# Nanobody variants against an ArnR1-like winged helix-turn-helix protein

The target was an archaeal ArnR1-like winged helix-turn-helix domain-containing protein.

Target sequence: MFKKRRIKKDYDAALAEGETGDAEKILKENPWLQDYIEEDDDAEIGFKQICGAIGIMEDELHGPVPIDEVLYCLEMDFSNKMPASELESLLISLEAKNYIKNEAGGYTLTIEGGRICDNYLNKISRELHQELELDSI

Starting nanobody (VHH), numbered sequentially like the target: EVQLVESGGGLVQTGDSLRLSCAASGSISRILEMAWFRQAPGKQRELVARVTNGGSIDYADFAKVRFTISRDTAKQTVYLQMSSLRPEDTAVYYCAVLGIVQLYWGQGTQVTVSS

The two are predicted to dock like this:
Amino acid sequence: MFKKRRIKKDYDAALAEGETGDAEKILKENPWLQDYIEEDDDAEIGFKQICGAIGIMEDELHGPVPIDEVLYCLEMDFSNKMPASELESLLISLEAKNYIKNEAGGYTLTIEGGRICDNYLNKISRELHQELELDSI
Amino acid sequence: EVQLVESGGGLVQTGDSLRLSCAASGSISRILEMAWFRQAPGKQRELVARVTNGGSIDYADFAKVRFTISRDTAKQTVYLQMSSLRPEDTAVYYCAVLGIVQLYWGQGTQVTVSS
Repeated sequence: MFKKRRIKKDYDAALAEGETGDAEKILKENPWLQDYIEEDDDAEIGFKQICGAIGIMEDELHGPVPIDEVLYCLEMDFSNKMPASELESLLISLEAKNYIKNEAGGYTLTIEGGRICDNYLNKISRELHQELELDSI
Repeated sequence: EVQLVESGGGLVQTGDSLRLSCAASGSISRILEMAWFRQAPGKQRELVARVTNGGSIDYADFAKVRFTISRDTAKQTVYLQMSSLRPEDTAVYYCAVLGIVQLYWGQGTQVTVSS
């Protein structure tokens, strides 16, 4: 079980050092690692987290999500504190991509945004349960 | 950042009782599960007990009779009442809190049961 943590750590270190050949070898020998690889594009990660936050809050509020609730969820659940102005820019981009809608009272997910939300949250849930199992042995 | 703060460990005699507590230092959004694990020297970490958001409780076989997990959702606190302690219960006890997108672990509290 600690082997998986060490392997992930070695992969992250190889990437941080610019050793792409070493990183690729580790990935090839450990295919399960694909589920833990973070995307390189910070903007795409941000979009996924925002869709996730809107999905979570839409369920709790039973309706459109005000920007302040999105900010709160990002900070409290995703450990991603950002200025309101930055979130506003990302929300404009997400709306332009048809992932969210701006309705009376706040934002809601489109069908496409809902798919992004579900895929991202399900990936996180798998990662957390795997971490719990790894630490429990 | 939120941290779990454990307390209640120590050195006790066989047959004694201890109550472990674990509280969050700040607000944790959307707690799904709270749990206790233990790790004895030279052994793998193992589940002791867990309680879900809905109130379902699971115990490891060794804990079913002698240990009781409980929680105070208002205080974000989980407890482990340990009774009839034995030397084989000697371990570091860890709490864990599973949120919807984060997993929190405590630093552990030592429980030592002397014969």

All structures and binding outcomes here were predicted by computation, and none came from an assay.

Variant 1. The predicted outcome of Gly99 to Pro and Gln102 to Arg, both in CDR3, was a large loss of binding. In the starting template, Gly99 only grazed target Leu128, while Gln102 hydrogen-bonded to target Ser79 and the backbone of target Asp77. The variant could not be placed on the target with confidence. Proline may have restricted the loop, or arginine may have been too long to keep those bonds.

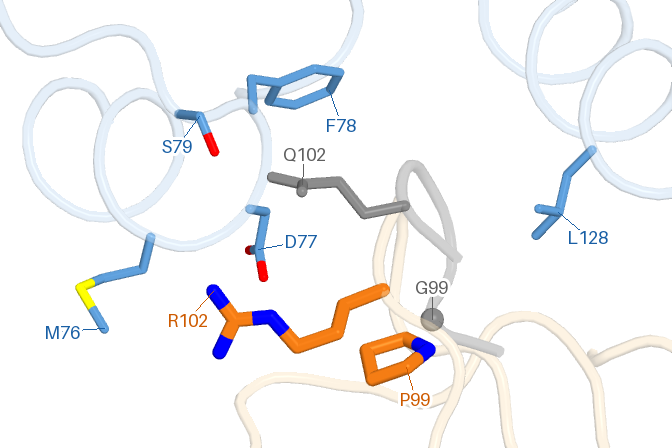
Gly99 to Pro and Gln102 to Arg near target Asp77, Ser79 and Leu128, with old side chains gray, new ones orange and target residues blue. These views use one predicted model apiece and draw its polar contacts as dashes; the description keeps to bonds found in a majority of the models.

Variant 2. Changing Arg30 to Lys in CDR1 and Tyr104 to Glu in CDR3 seemed to hurt predicted binding badly. Arg30 had lain against target Ile56 and formed salt bridges with target Glu60 and Asp77, whereas Tyr104 just brushed target Met76. No reliable pose emerged. Lysine keeps the charge but bridges two carboxylates less readily, and Glu104 added negative charge toward an acidic target, so either could have been responsible.

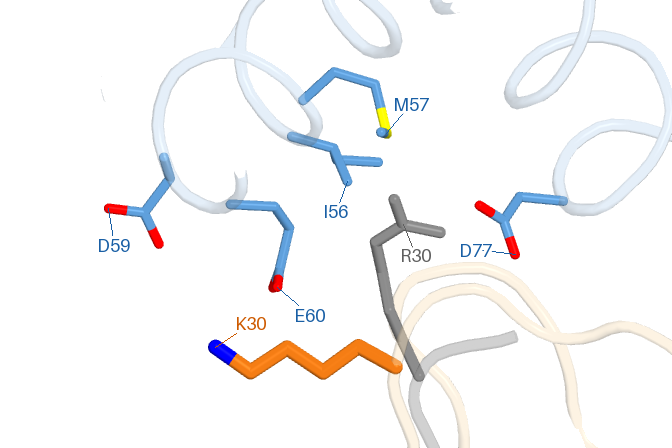
Arg30 to Lys with target Ile56, Glu60 and Asp77.

Variant 3. The variant with Arg30 to His and, in CDR3, Leu98 to Val was predicted to bind better. His30 kept the packing on target Ile56 and Asp77, replaced both salt bridges with hydrogen bonds and added a backbone bond to Asp77. Val98 rested on target Leu128, as leucine had. Elsewhere, binder Glu33 gained a hydrogen bond to target His129 and binder Ile100 reached target Phe78, while binder Val101 and Gln102 lost contacts with target Asp77. The shorter side chains may have let the loops settle differently, though neither was tested alone. This became the template.

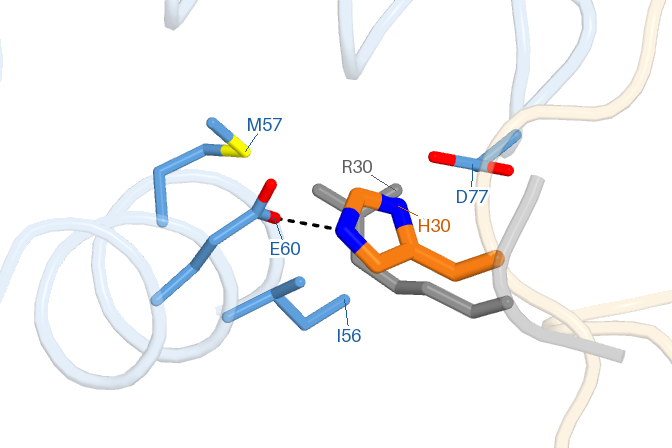
Arg30 to His with target Ile56, Met57, Glu60 and Asp77.

Variant 4. Relative to the template, Glu33 to Ser in CDR1 with Ile100 to Glu in CDR3 was expected to bind far worse. Glu33 had supplied the bond to target His129, and Ile100 had packed against target Ile56, Asp77 and Phe78. The modelled pose was uncertain. Serine was probably too short to reach the histidine, and a carboxylate seemed ill suited to a largely hydrophobic site that already held an aspartate.

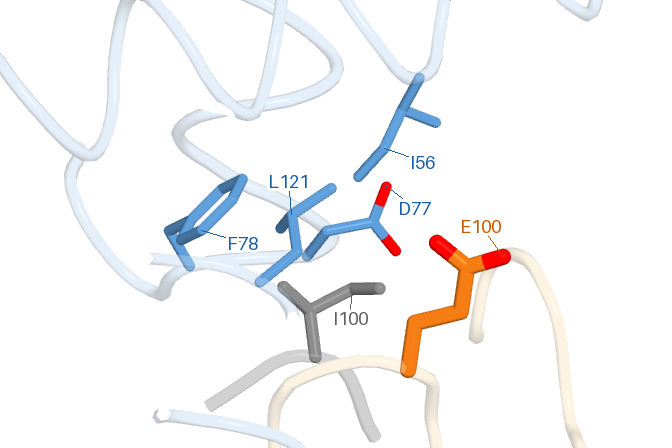
Ile100 to Glu with target Ile56, Asp77, Phe78 and Leu121.

Variant 5. Two mutations were made, His30 to Arg and Val98 to Arg, and predicted binding declined. Arg30 restored the salt bridges to target Glu60 and Asp77. Arg98 kept the contact with target Leu128 and also packed on and hydrogen-bonded to target His129. However, binder Ile100 came away from target Ile56. The added polar contacts may not have repaid that lost packing and the cost of confining two long, charged side chains.

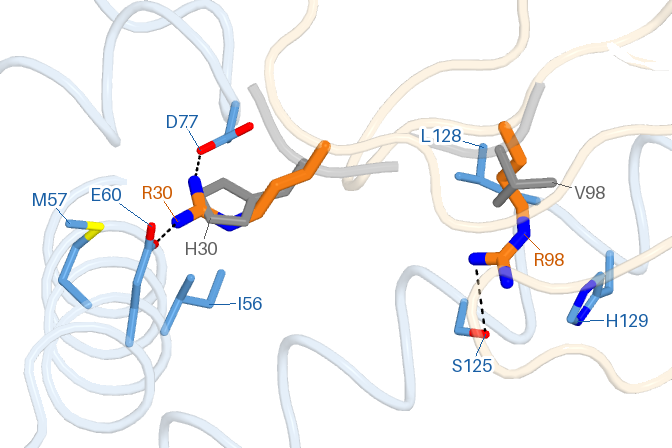
His30 to Arg and Val98 to Arg with target Glu60, Asp77, Leu128 and His129.

Variant 6. The computed effect of Val98 to Pro and Gly99 to Arg on engagement of the target was a large loss. Val98 had packed on target Leu128, which Gly99 hardly met, and the variant had no dependable pose. Proline removes a backbone hydrogen-bond donor and arginine is much more restricted than glycine, so the pair may have reshaped CDR3.

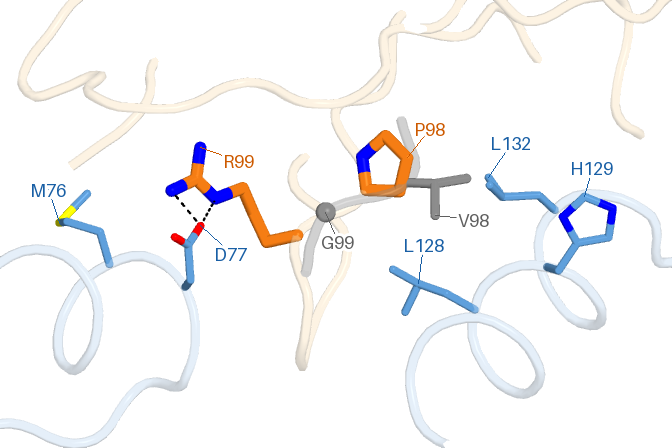
Val98 to Pro and Gly99 to Arg with target Asp77, Leu128, His129 and Leu132.

Variant 7. Changing Ser29 to Glu in CDR1 and Val98 to Ala seemed to weaken predicted binding greatly. Ser29 had sat against target Met76, with its backbone bonded to target Asp77. The new contacts could not be modelled confidently. Glutamate might have been repelled by that aspartate, and alanine offered less surface than valine to target Leu128.

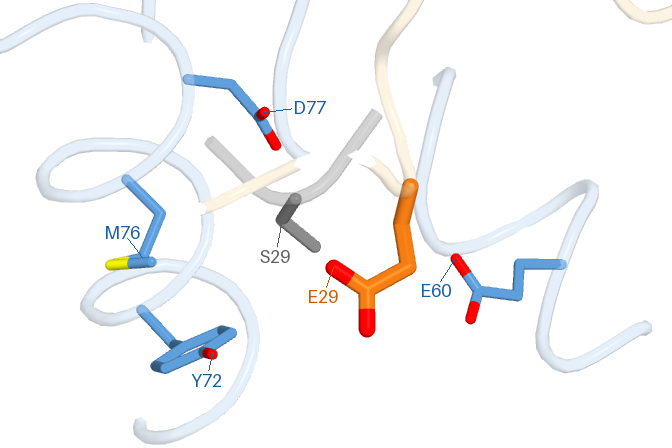
Ser29 to Glu, laid onto the template's pose, with target Glu60, Tyr72, Met76 and Asp77.

Variant 8. The variant with His30 to Tyr and Ile100 to Tyr was predicted to bind far worse. Both original residues had packed on target Ile56 and Asp77, and His30 had also hydrogen-bonded to target Glu60 and Asp77. No convincing complex was obtained. Two large rings aimed at the same patch may have overcrowded it.

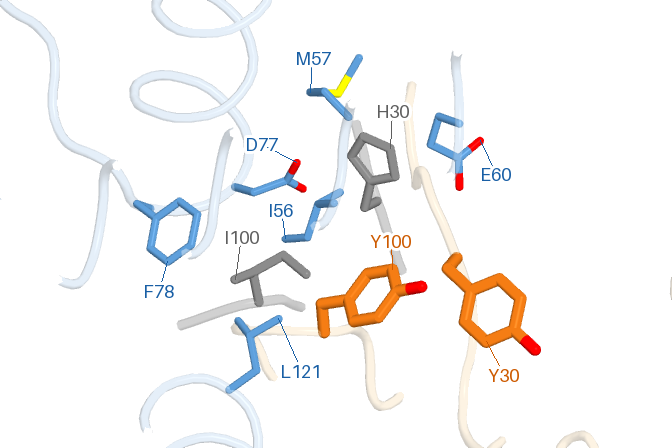
His30 to Tyr and Ile100 to Tyr with target Ile56, Glu60, Asp77 and Phe78.

Variant 9. Compared with the template, Gly99 to Pro with Ile100 to Leu was expected to bind much more weakly. The pose was again unreliable. Leucine is as hydrophobic as isoleucine but branches differently, which could have altered the fit against target Ile56, Asp77 and Phe78. Pro99 had also featured in variant 1, so a strained loop was just as plausible.

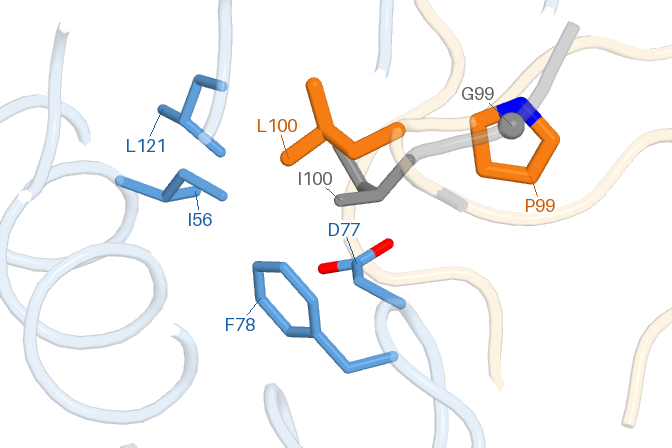
Gly99 to Pro and Ile100 to Leu with target Ile56, Asp77, Phe78 and Leu121.

Variant 10. The binder received His30 to Arg and Gln102 to Gly, and predicted binding fell sharply. In this template Gln102 only skimmed target Leu128, and the variant gave no trustworthy pose, so the contacts did not explain the drop. Arg30 had allowed a defined pose in the starting design and variant 5. That cast some suspicion on Gly102, which may have made CDR3 too flexible.

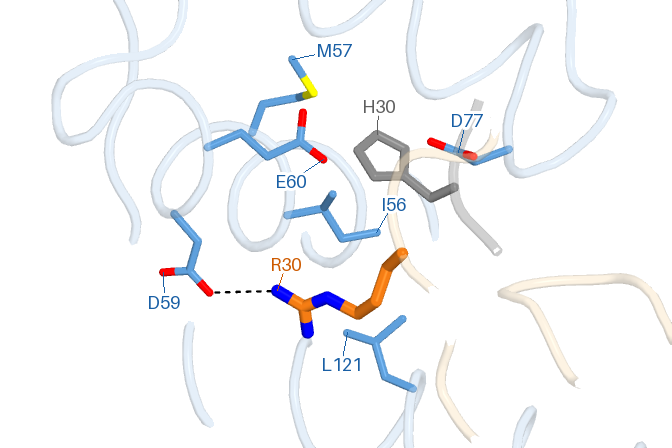
His30 to Arg with target Ile56, Asp59, Glu60 and Asp77.

Variant 11. The predicted outcome of Ser27 to Leu and Ser29 to Ile, both in CDR1, was essentially no change. Leu27 packed on target Met76, which serine had only brushed. Ile29 stayed against Met76 but lost the backbone bond to target Asp77. The extra hydrophobic contact may have roughly offset the lost bond, and the template was retained.

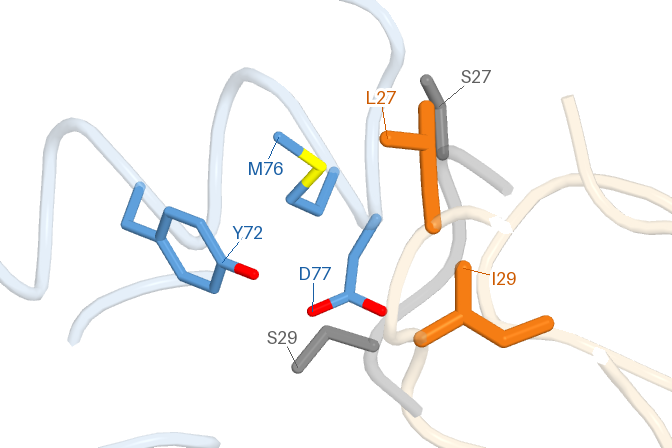
Ser27 to Leu and Ser29 to Ile with target Tyr72, Met76 and Asp77.

Variant 12. Changing Ile28 to Trp in CDR1 and Ile100 to Leu seemed very damaging to predicted binding. Ile28 had made only marginal contact with target Met76 and Asp77, and the variant's placement was uncertain. Tryptophan may have disturbed CDR1. Leu100 had now appeared in two large losses, suggesting that isoleucine's shape mattered against target Ile56 and Phe78, although it was never mutated alone.

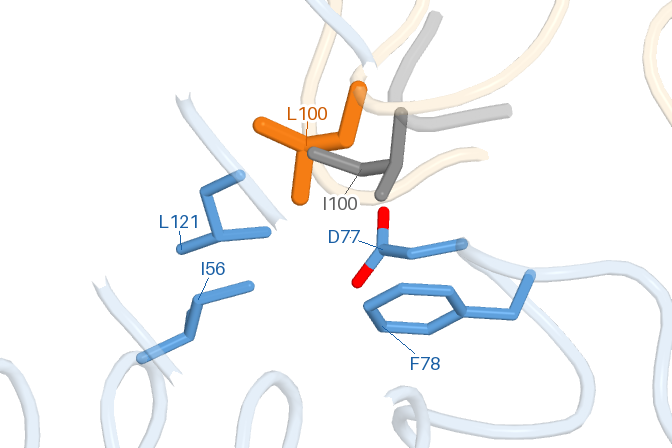
Ile100 to Leu with target Ile56, Asp77, Phe78 and Leu121.

Variant 13. The variant with Asp58 to Leu in CDR2 and Leu103 to Tyr in CDR3 was predicted to bind better. Asp58 had made no steady contact, whereas Leu58 packed on the target's last residue, Ile137. Tyr103 kept leucine's contacts with target Glu131 and Leu132, reached target Leu128 and hydrogen-bonded to Glu131. In the framework, binder Phe37 and Leu47 gained target Leu134, and Leu47 replaced binder Gln44 against Ile137. Contacts from binder Phe37 to target Ser136 and binder Trp105 to target Asp135 were lost. Together the mutations appeared to give the target's C-terminal end a more hydrophobic seat, and both entered the template.

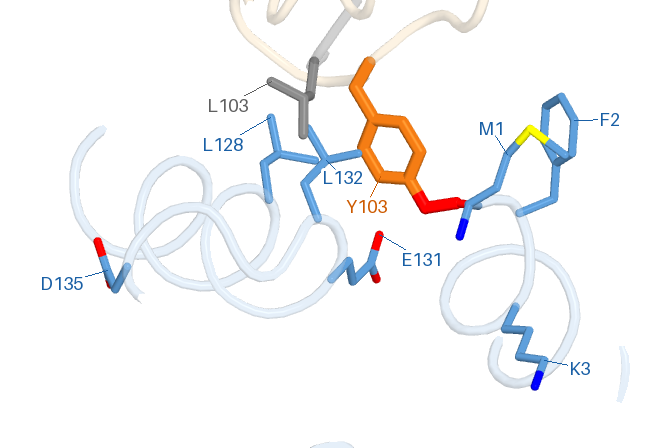
Leu103 to Tyr with target Leu128, Glu131, Leu132 and Asp135.

Variant 14. Against the new template, Ile28 to Arg with Tyr103 to Ser was expected to bind far worse. Arg28 gained a salt bridge to target Glu69 and packed on target Tyr72. Ser103, however, kept only target Leu132, giving up target Leu128 and Glu131, and binder Leu47 lost target Leu134. Losing the ring probably cost more than the salt bridge returned, though Arg28 could also have unsettled CDR1.

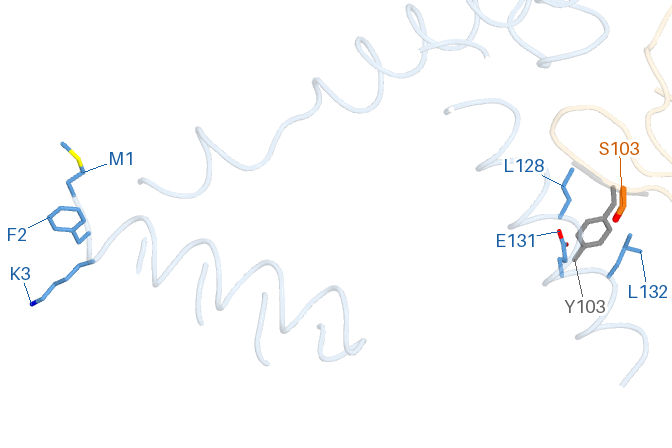
Tyr103 to Ser with target Leu128, Glu131 and Leu132.

Variant 15. Ser27 to Thr and, at the base of CDR3, Ala96 to Ile were introduced, and predicted binding improved. Thr27, like serine, scarcely met target Met76. Ile96 packed on target Leu132, where alanine had made no steady contact. Binder Val98 lost target Leu128, and binder Ser29 bonded to target Asp77 through its side chain instead of its backbone. Filling space beside Leu132 was the likelier cause, though it was not isolated. Both mutations were kept.

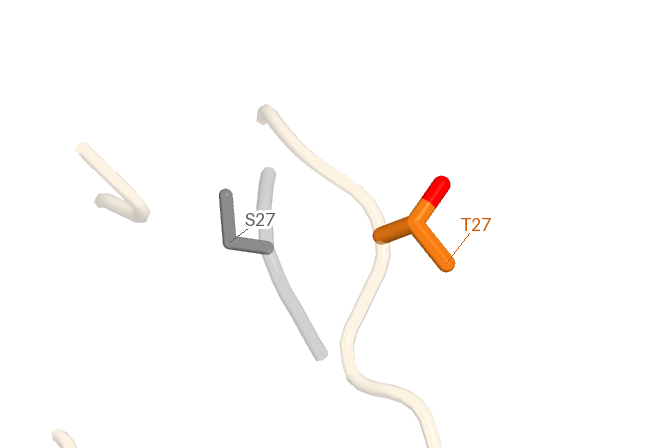
Ser27 to Thr, with the old binder laid onto the new pose and no target residue near enough to draw.

Variant 15 was the best design overall, with a confidently modelled interface and far better predicted binding than the start. It carried Ser27 to Thr, Arg30 to His, Asp58 to Leu, Ala96 to Ile, Leu98 to Val and Leu103 to Tyr.

Final sequence: EVQLVESGGGLVQTGDSLRLSCAASGTISHILEMAWFRQAPGKQRELVARVTNGGSILYADFAKVRFTISRDTAKQTVYLQMSSLRPEDTAVYYCIVVGIVQYYWGQGTQVTVSS

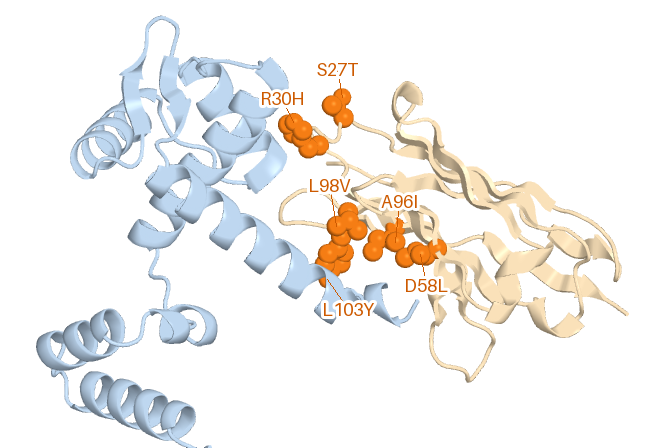
The final complex, with the target pale blue, the binder pale orange and side chains that differ from the start as orange spheres.

The predictions favored a binder that covered two areas of the target. Around target Ile56, Glu60, Asp77 and Phe78, they favored a compact hydrogen-bonding histidine at binder position 30, with hydrophobic Ile100 and Val101 alongside. Binder Ser29 and Gln102 added hydrogen bonds to target Asp77 and Ser79, respectively.

Along the target's C-terminal stretch, they favored hydrophobic bulk. Binder Ile96, Tyr103 and Trp105 met target Leu132, and binder Phe37, Leu47 and Leu58 covered target Leu134 and Ile137. Polar support came from binder Glu33 to target His129, binder Tyr103 to target Glu131 and binder Arg50 to target Asp135.

Because mutations always came in pairs, the warnings were tentative. The predictions disfavored replacing binder Gly99 or Ile100, proline in CDR3, glutamate near target Asp77, a small residue at binder position 103, and giving up hydrophobic packing for extra salt bridges.